The target was NrdH-redoxin from Thermoplasmata, possibly a single domain of it: MLRTDEVLSAKPLGEDGFSTGSSKVVIYTSEGCPWCARTKQYLKSKGVSFKEINVSKNPAAIQDMIRVSGQTGTPVTVIKGQAVVGFDTARLDALLG

The starting binder was an antibody Fv, with its heavy (H:) and light (L:) chains each numbered sequentially: VH: EVQLVESGGGLIQPGGSLRLSCVVSGFSVNKYYMSWIRQAPGKGLEWVSVISWLDFKSYADSVKGRFTISRDSSQNTLYLQMNSLRAEDTAVYYCARFRDYFDAWGQGTLVTVSS VL: DIQMTQSPSPLSASVGDRVTITCQASQDILYALNWYQQKPGKAPKLLIHDADKLQAGVPSRFSGSGSGTDFTFTISSLQPEDIATYYCQQSKSMRLTFGGGTKVEIK

The two are predicted to dock like this:
Amino acid sequence: MLRTDEVLSAKPLGEDGFSTGSSKVVIYTSEGCPWCARTKQYLKSKGVSFKEINVSKNPAAIQDMIRVSGQTGTPVTVIKGQAVVGFDTARLDALLG
Amino acid sequence: EVQLVESGGGLIQPGGSLRLSCVVSGFSVNKYYMSWIRQAPGKGLEWVSVISWLDFKSYADSVKGRFTISRDSSQNTLYLQMNSLRAEDTAVYYCARFRDYFDAWGQGTLVTVSS
Amino acid sequence: DIQMTQSPSPLSASVGDRVTITCQASQDILYALNWYQQKPGKAPKLLIHDADKLQAGVPSRFSGSGSGTDFTFTISSLQPEDIATYYCQQSKSMRLTFGGGTKVEIK
């Protein structure tokens, strides 16, 4: 089980998961998406800052998500310009380094 | 009080078509991941299809190209269109809601594909 | 797709026995494994989610453990009403797959 006490690089400021000067990670999410919640929790457990774009609340972002991922399912996590579809921890780990 | 009620099952010949319906109450069908799961007589559970809130659809390989999941928010109903039916499609078909796990199930509707 | 291999099946045990069912995933699914109970003629019922989280209203004799690829479901003291088929199901992937089921019978 992924433990909540696994080491995270804590974000001291409580911002929306983004810090200035870091590699940018964007996650496209939707309402009621369990894999979105799991992916966000996984990124937080790895100490990764991210920006969330909820396409249910911002439908204009759906076209951007489709452009980067080629499909309409959420979550889509964009790391180093590459799209990771779904809760794919192996792919996330590879891109996070 | 969440309820899911499947209907539309019956006896059909191989190659035929059926459309299953699942009327839901207590929640909106378009606000959750919804799924069809089937169980052949005396056999285990087999996931068939899922539809997301954004209409993303996924299918088991055994039914891909033959089955289509869809929904109608105005009638609060989930559908499974089954074409080119085969004997191995014979099963009880369950409608279920997914939130981290399948937390609500219908009673099932029997589809029998036989000459 | 992620294949789920469940064993044993079937399983016969006496009232009061400790019953153990295992489930093996074909790839790492972290904690994303659920256990369902199905009695004849009924829809499945969730017992345990996320490997070891007991669903509200489920008796404490039921438990789950494991992570990664190997998972265990345990009934600490089998009761007559526990006659059922038990299924594991992974939710790591949106292509949600079930184990083959374990039918538990009282001998």

Every structure and binding outcome described here came from computation, and none was measured.

The first round modified the binder through H:F56I, and its predicted affinity for the target fell sharply. In the starting design, our initial reference, H:F56 in CDR-H2 lay against the target's loop residues T72 and G73 (target residues will carry no prefix). With isoleucine there, the binder could no longer be placed on the target with confidence. Glycine leaves the backbone exposed, so a flat ring can settle closely over it, and a branched side chain may have been a poor substitute.

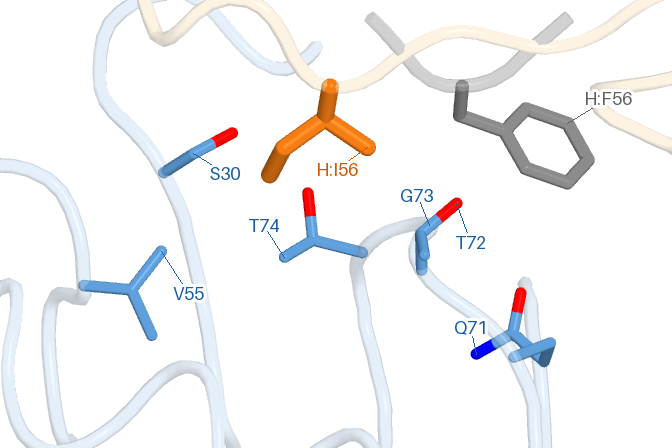
H:F56I is shown near target residues Q71, T72 and G73, with the old side chain in gray, the new one in orange and the target's residues in blue. In every panel, a dashed line is a polar contact in that particular model; only those that persist from model to model count as bonds in the text.

With H:F56V, the binder's predicted affinity dropped far below that of the reference. The ring over T72 and G73 gave way to a shorter branched side chain, and again no reliable bound structure emerged. Valine and isoleucine are both hydrophobic, so greasiness alone was apparently not what this loop needed.

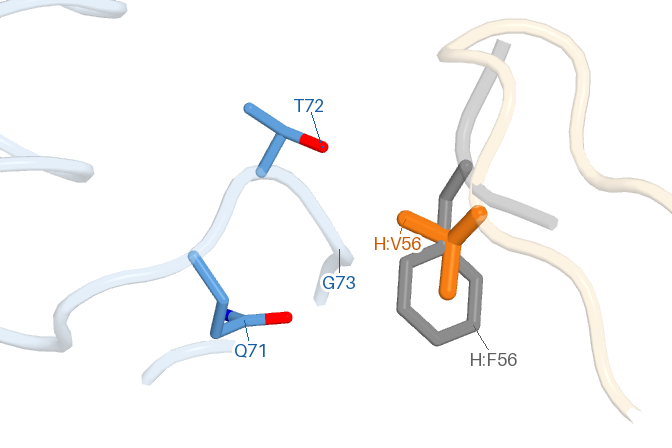
H:F56V is shown beside target residues Q71, T72 and G73.

Round three set L:K92H against the reference, and the prediction was weaker binding. In CDR-L3, L:K92 had made a backbone hydrogen bond to W35, rested against F87 and T89, and hydrogen-bonded to T89. The histidine variant's placement was uncertain, so we could not tell which contacts survived. Lysine offers a long, flexible carbon chain with a polar tip, and a compact ring probably could not match that reach.

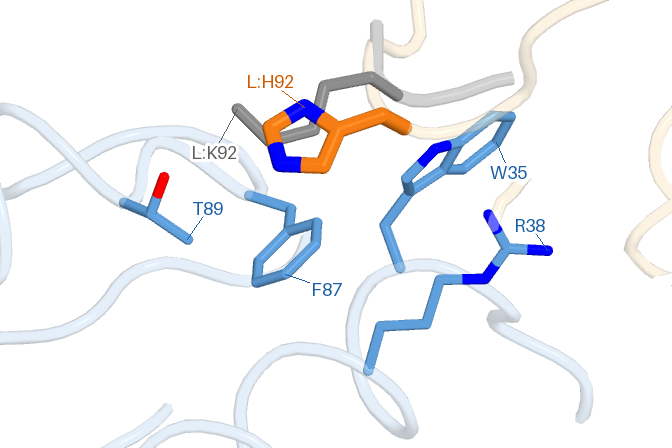
L:K92H is shown with target residues W35, R38, F87 and T89.

H:F56S was likely a setback. Where phenylalanine had covered T72 and G73, serine only grazed the stretch from Q71 to G73. Elsewhere, H:W53 gained a hydrogen bond and packing with S30, H:L54 lost its contact with S30, and H:D100 came up against P34. The penalty was milder than with isoleucine or valine, perhaps because a small, unbranched residue let its neighbors adjust. Still, none of the three replaced the ring, and the starting design remained the reference.

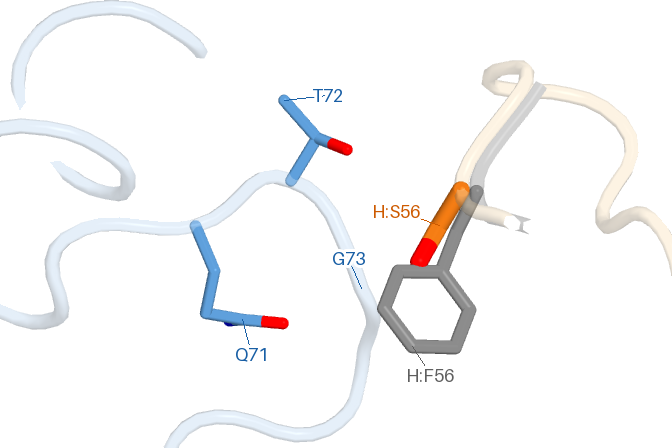
H:F56S is shown next to target residues Q71, T72 and G73.

The L:S93N variant's engagement with the target likely remained steady. Serine at this CDR-L3 position had only brushed W35, and asparagine did the same, as one might expect of two small polar residues at the edge of a contact. The backbone hydrogen bond from H:D100 to R38 disappeared without evident cost. The mutation was not kept.

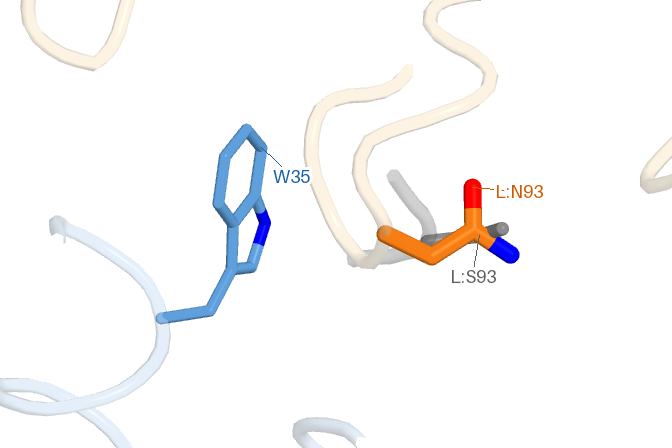
L:S93N is shown near target residue W35.

In round six the change was L:S91R, and predicted affinity plunged. L:S91, also in CDR-L3, had made backbone hydrogen bonds with W35 and R38 on a target helix, plus a further hydrogen bond to R38. The arginine variant yielded no trustworthy complex. A long, positively charged side chain next to the target's own arginine could plausibly have caused both crowding and repulsion.

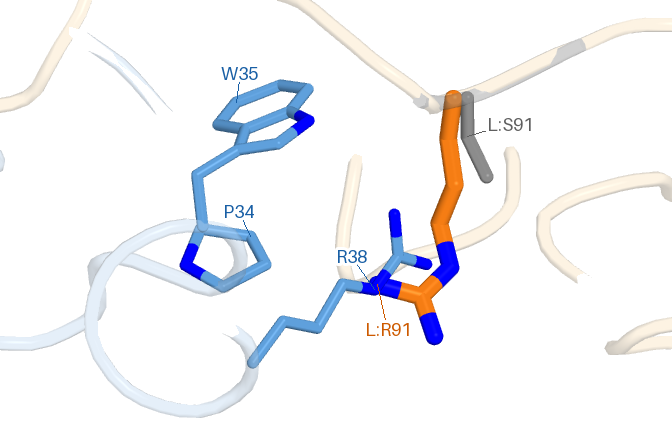
L:S91R is shown with target residues P34, W35 and R38, the variant having been laid onto the earlier design's pose.

With H:S28T + L:K53S + L:S93T, expected affinity fell a long way. H:S28 in CDR-H1 and L:K53 in CDR-L2 had held no lasting contact with the target, and L:S93 had only skimmed W35, yet the variant could not be confidently positioned. The contacts did not explain this, and no single mutation could be blamed.

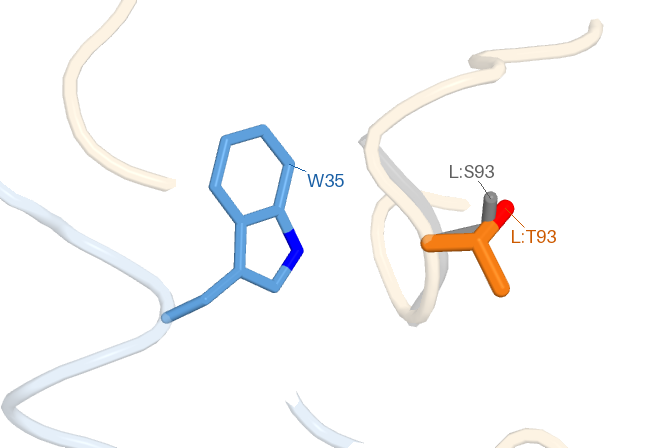
L:S93T, one of this round's mutations, is shown beside target residue W35.

Next came L:A32Y versus the reference: much stronger, by prediction. Alanine at this CDR-L1 position had hardly reached R38, whereas tyrosine packed against both R38 and F87. An aromatic ring suits both partners, since it can lie along an arginine and meet another ring, so it probably filled space that alanine had left empty. H:W53 also picked up contact with G32, while H:D100 lost its backbone hydrogen bond to R38. This variant became the reference.

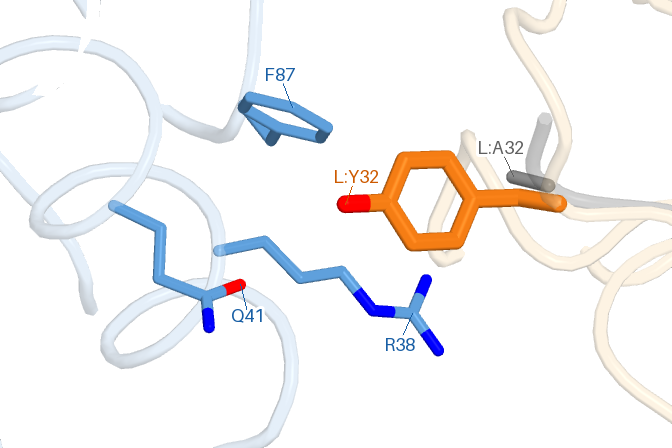
L:A32Y is shown with target residues R38, Q41 and F87.

H:W53R + L:D52T + L:S91D was likely an improvement. In CDR-H2, arginine packed against E31 and G32 just as tryptophan had, and position L:52 in CDR-L2 had no stable target contact before or after. At L:91, aspartate kept the backbone hydrogen bonds to W35 and R38 and replaced serine's other hydrogen bond to R38 with a salt bridge. Meanwhile, L:L96 eased away from W35.

The new charge pair was an appealing explanation, given how poorly a positive charge had fared at L:91. But the mutations arrived together, so none could take the credit alone. All three were carried into the new reference.

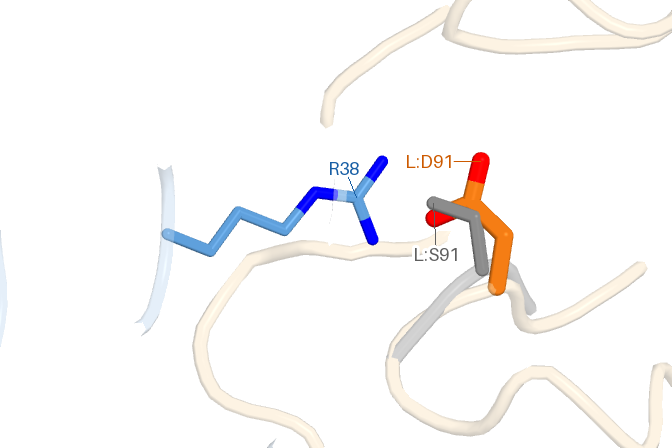
L:S91D, one of this round's mutations, is shown beside target residue R38.

With L:M94I, engagement with the target likely stayed about level. Methionine in CDR-L3 had packed against W35, isoleucine did likewise, and L:L96 regained its own packing there. Either hydrophobic side chain seemed able to serve this side of the tryptophan. The reference kept its methionine.

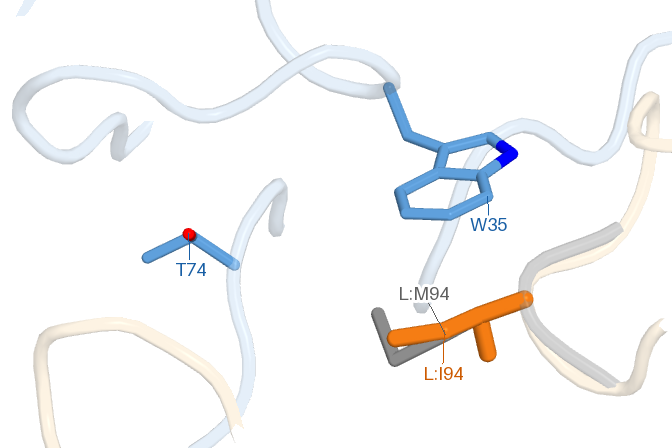
L:M94I is shown with target residues W35 and T74.

Round eleven altered the binder through L:L96A, and its predicted affinity rose. In the reference, this CDR-L3 leucine made only glancing contact with W35, and alanine made no consistent target contact at all. No new interaction accounted for the gain. Removing bulk may have let the surrounding residues settle more comfortably, though that was only a guess. The reference now included L:L96A.

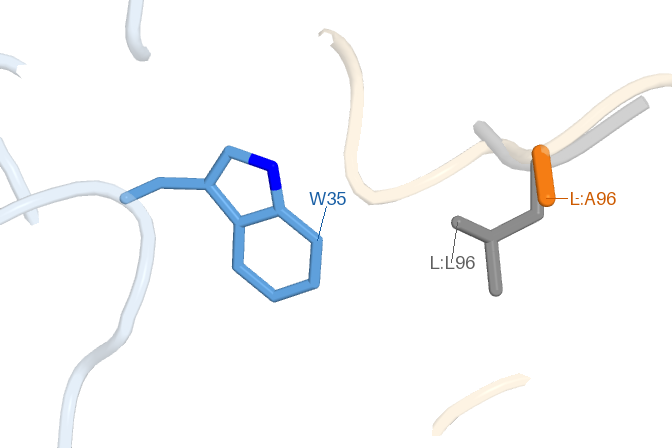
L:L96A is shown near target residue W35.

With H:Y33H, the binder's modelled affinity declined steeply. H:Y33 in CDR-H1 had spanned the target's C33, P34 and W35, where a loop runs into a helix. Histidine held on to W35 alone, and across the interface L:L30 lost its contact with Y42. Proline and tryptophan both pair well with a broad aromatic face, and histidine's smaller, more polar ring seemed unable to cover the patch.

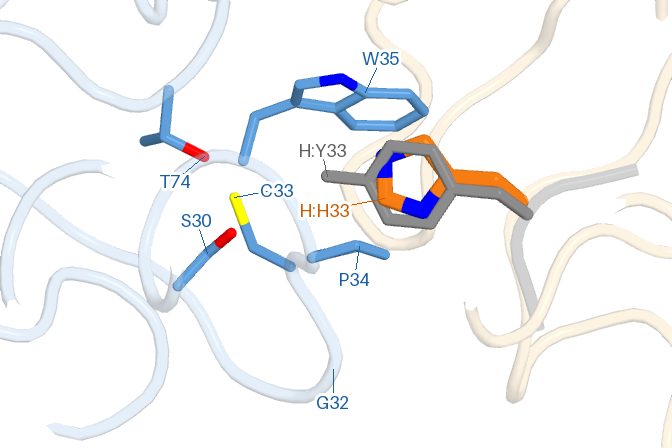
H:Y33H is shown with target residues including C33, P34 and W35.

Then came H:F56W + H:D100L + L:D91A, which was predicted to bind far more weakly than the reference. By now H:F56 was packing only on G73, and tryptophan added contact with T72 and a hydrogen bond to Q71. In CDR-H3, however, leucine gave up H:D100's backbone hydrogen bond to R38 and merely brushed P34 and R38. Alanine at L:91 kept the backbone hydrogen bonds but lost the salt bridge.

Elsewhere, H:R53 gained a hydrogen bond to the backbone of E31, while H:F98 lost contact with P34, L:L30 lost Y42, and L:K92 lost a hydrogen bond to the backbone of F87. Removing two acidic residues near R38 was a plausible cause of the decline, but the mutations were not separated, so the worth of tryptophan at H:56 remained unknown.

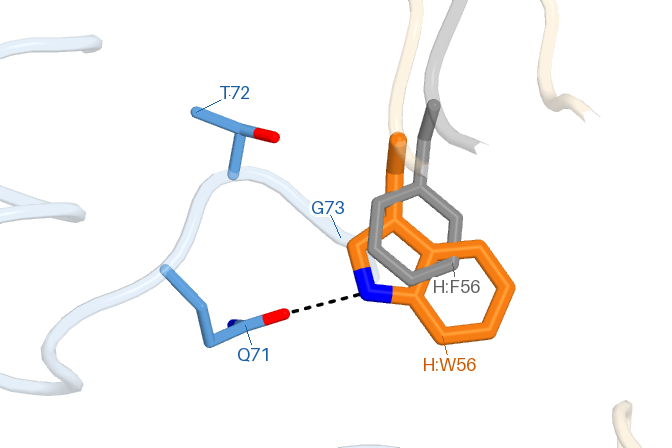
H:F56W, one of this round's mutations, is shown with target residues Q71, T72 and G73.

H:Y33A was likely a major setback. Tyrosine's contacts with C33, P34 and W35 all vanished, and H:R53 no longer packed against G32. A methyl group could not reach across this patch, which supported the idea that it needed a large ring.

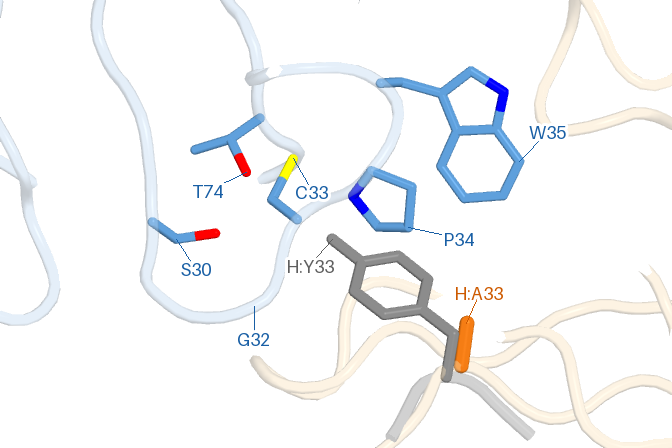
H:Y33A is shown with target residues including G32, C33, P34 and W35.

The H:R99L variant's engagement with the target likely held steady. Arginine at this CDR-H3 position had made only marginal contact with P34, and so did leucine. Exchanging a charged side chain for a hydrophobic one with so little effect suggested that it contributed little to the interface. The reference was unchanged.

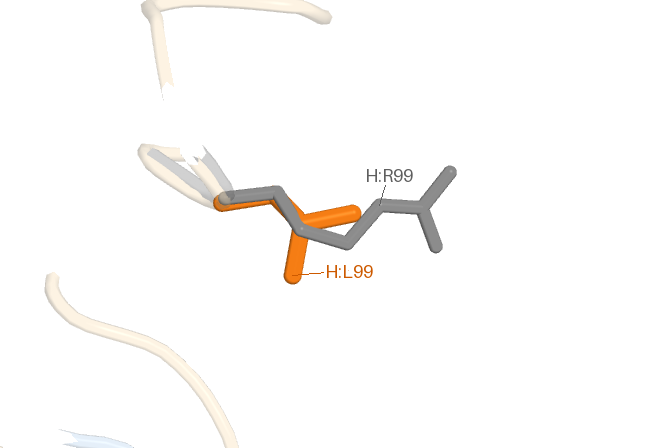
H:R99L is shown with no target residue close enough to be drawn.

In round sixteen the binder received H:Y33M + H:L54S + H:R99Y, and its predicted affinity fell substantially. Methionine at H:33 kept P34 and W35 but lost C33. In CDR-H2, H:L54 had packed against S30, whereas serine only skimmed S30 and S56. Tyrosine at H:99 lost arginine's faint touch on P34, and L:L30 again parted from Y42. The result agreed with the earlier replacements of H:Y33, although the other two mutations could have shared the blame.

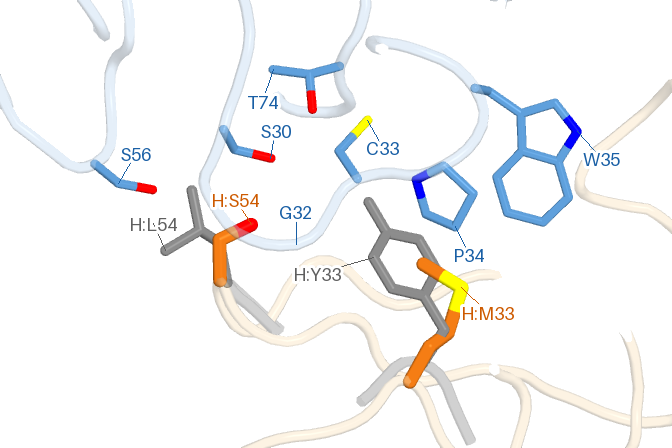
H:Y33M and H:L54S are shown with target residues including S30, C33, P34, W35 and S56.

The best design overall was therefore the reference from round eleven, carrying H:W53R + L:A32Y + L:D52T + L:S91D + L:L96A. It was predicted to bind far better than the starting design, with a confidently modelled interface.

Its sequence was: VH: EVQLVESGGGLIQPGGSLRLSCVVSGFSVNKYYMSWIRQAPGKGLEWVSVISRLDFKSYADSVKGRFTISRDSSQNTLYLQMNSLRAEDTAVYYCARFRDYFDAWGQGTLVTVSS VL: DIQMTQSPSPLSASVGDRVTITCQASQDILYYLNWYQQKPGKAPKLLIHDATKLQAGVPSRFSGSGSGTDFTFTISSLQPEDIATYYCQQDKSMRATFGGGTKVEIK

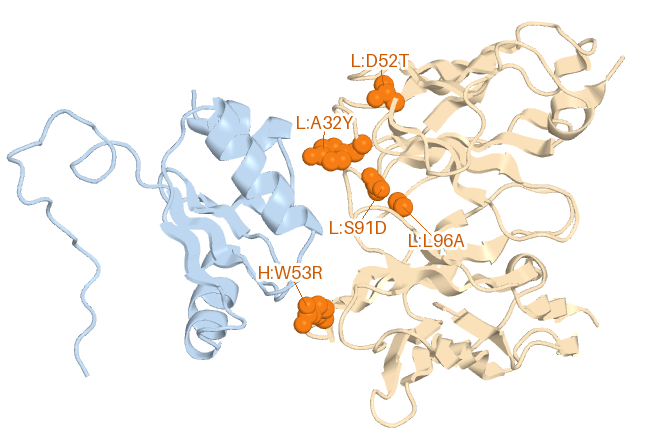
The whole final complex is shown with the target in pale blue, the binder in pale orange and the side chains that differ from the start as orange spheres.

So what did this target want from a binder? Above all, the predictions favored aromatic rings in the right places: tyrosine at H:33 across C33, P34 and W35, phenylalanine at H:56 over G73, and tyrosine at L:32 against R38 and F87. Around W35 they favored a hydrophobic residue at L:94, either methionine or isoleucine, and alanine over leucine at L:96. H:F98 on P34 and W35, and L:L30 on Y42 and F87, also carried the modelled interface, though neither was varied.

Near R38, the favored design had aspartates at L:91 and H:100, with the caveat that neither was tested alone. The same caveat applied to H:R53 and H:L54 along the loop from S30 to G32. At L:92, the predictions preferred lysine's long reach toward F87 and T89 to histidine.

They argued against arginine at L:91, against smaller residues at H:33, and against branched aliphatic residues or serine at H:56. Single changes at the fringe, at L:93 and H:99, made little difference, and the one large predicted gain came from extending a side chain that had fallen just short of the target.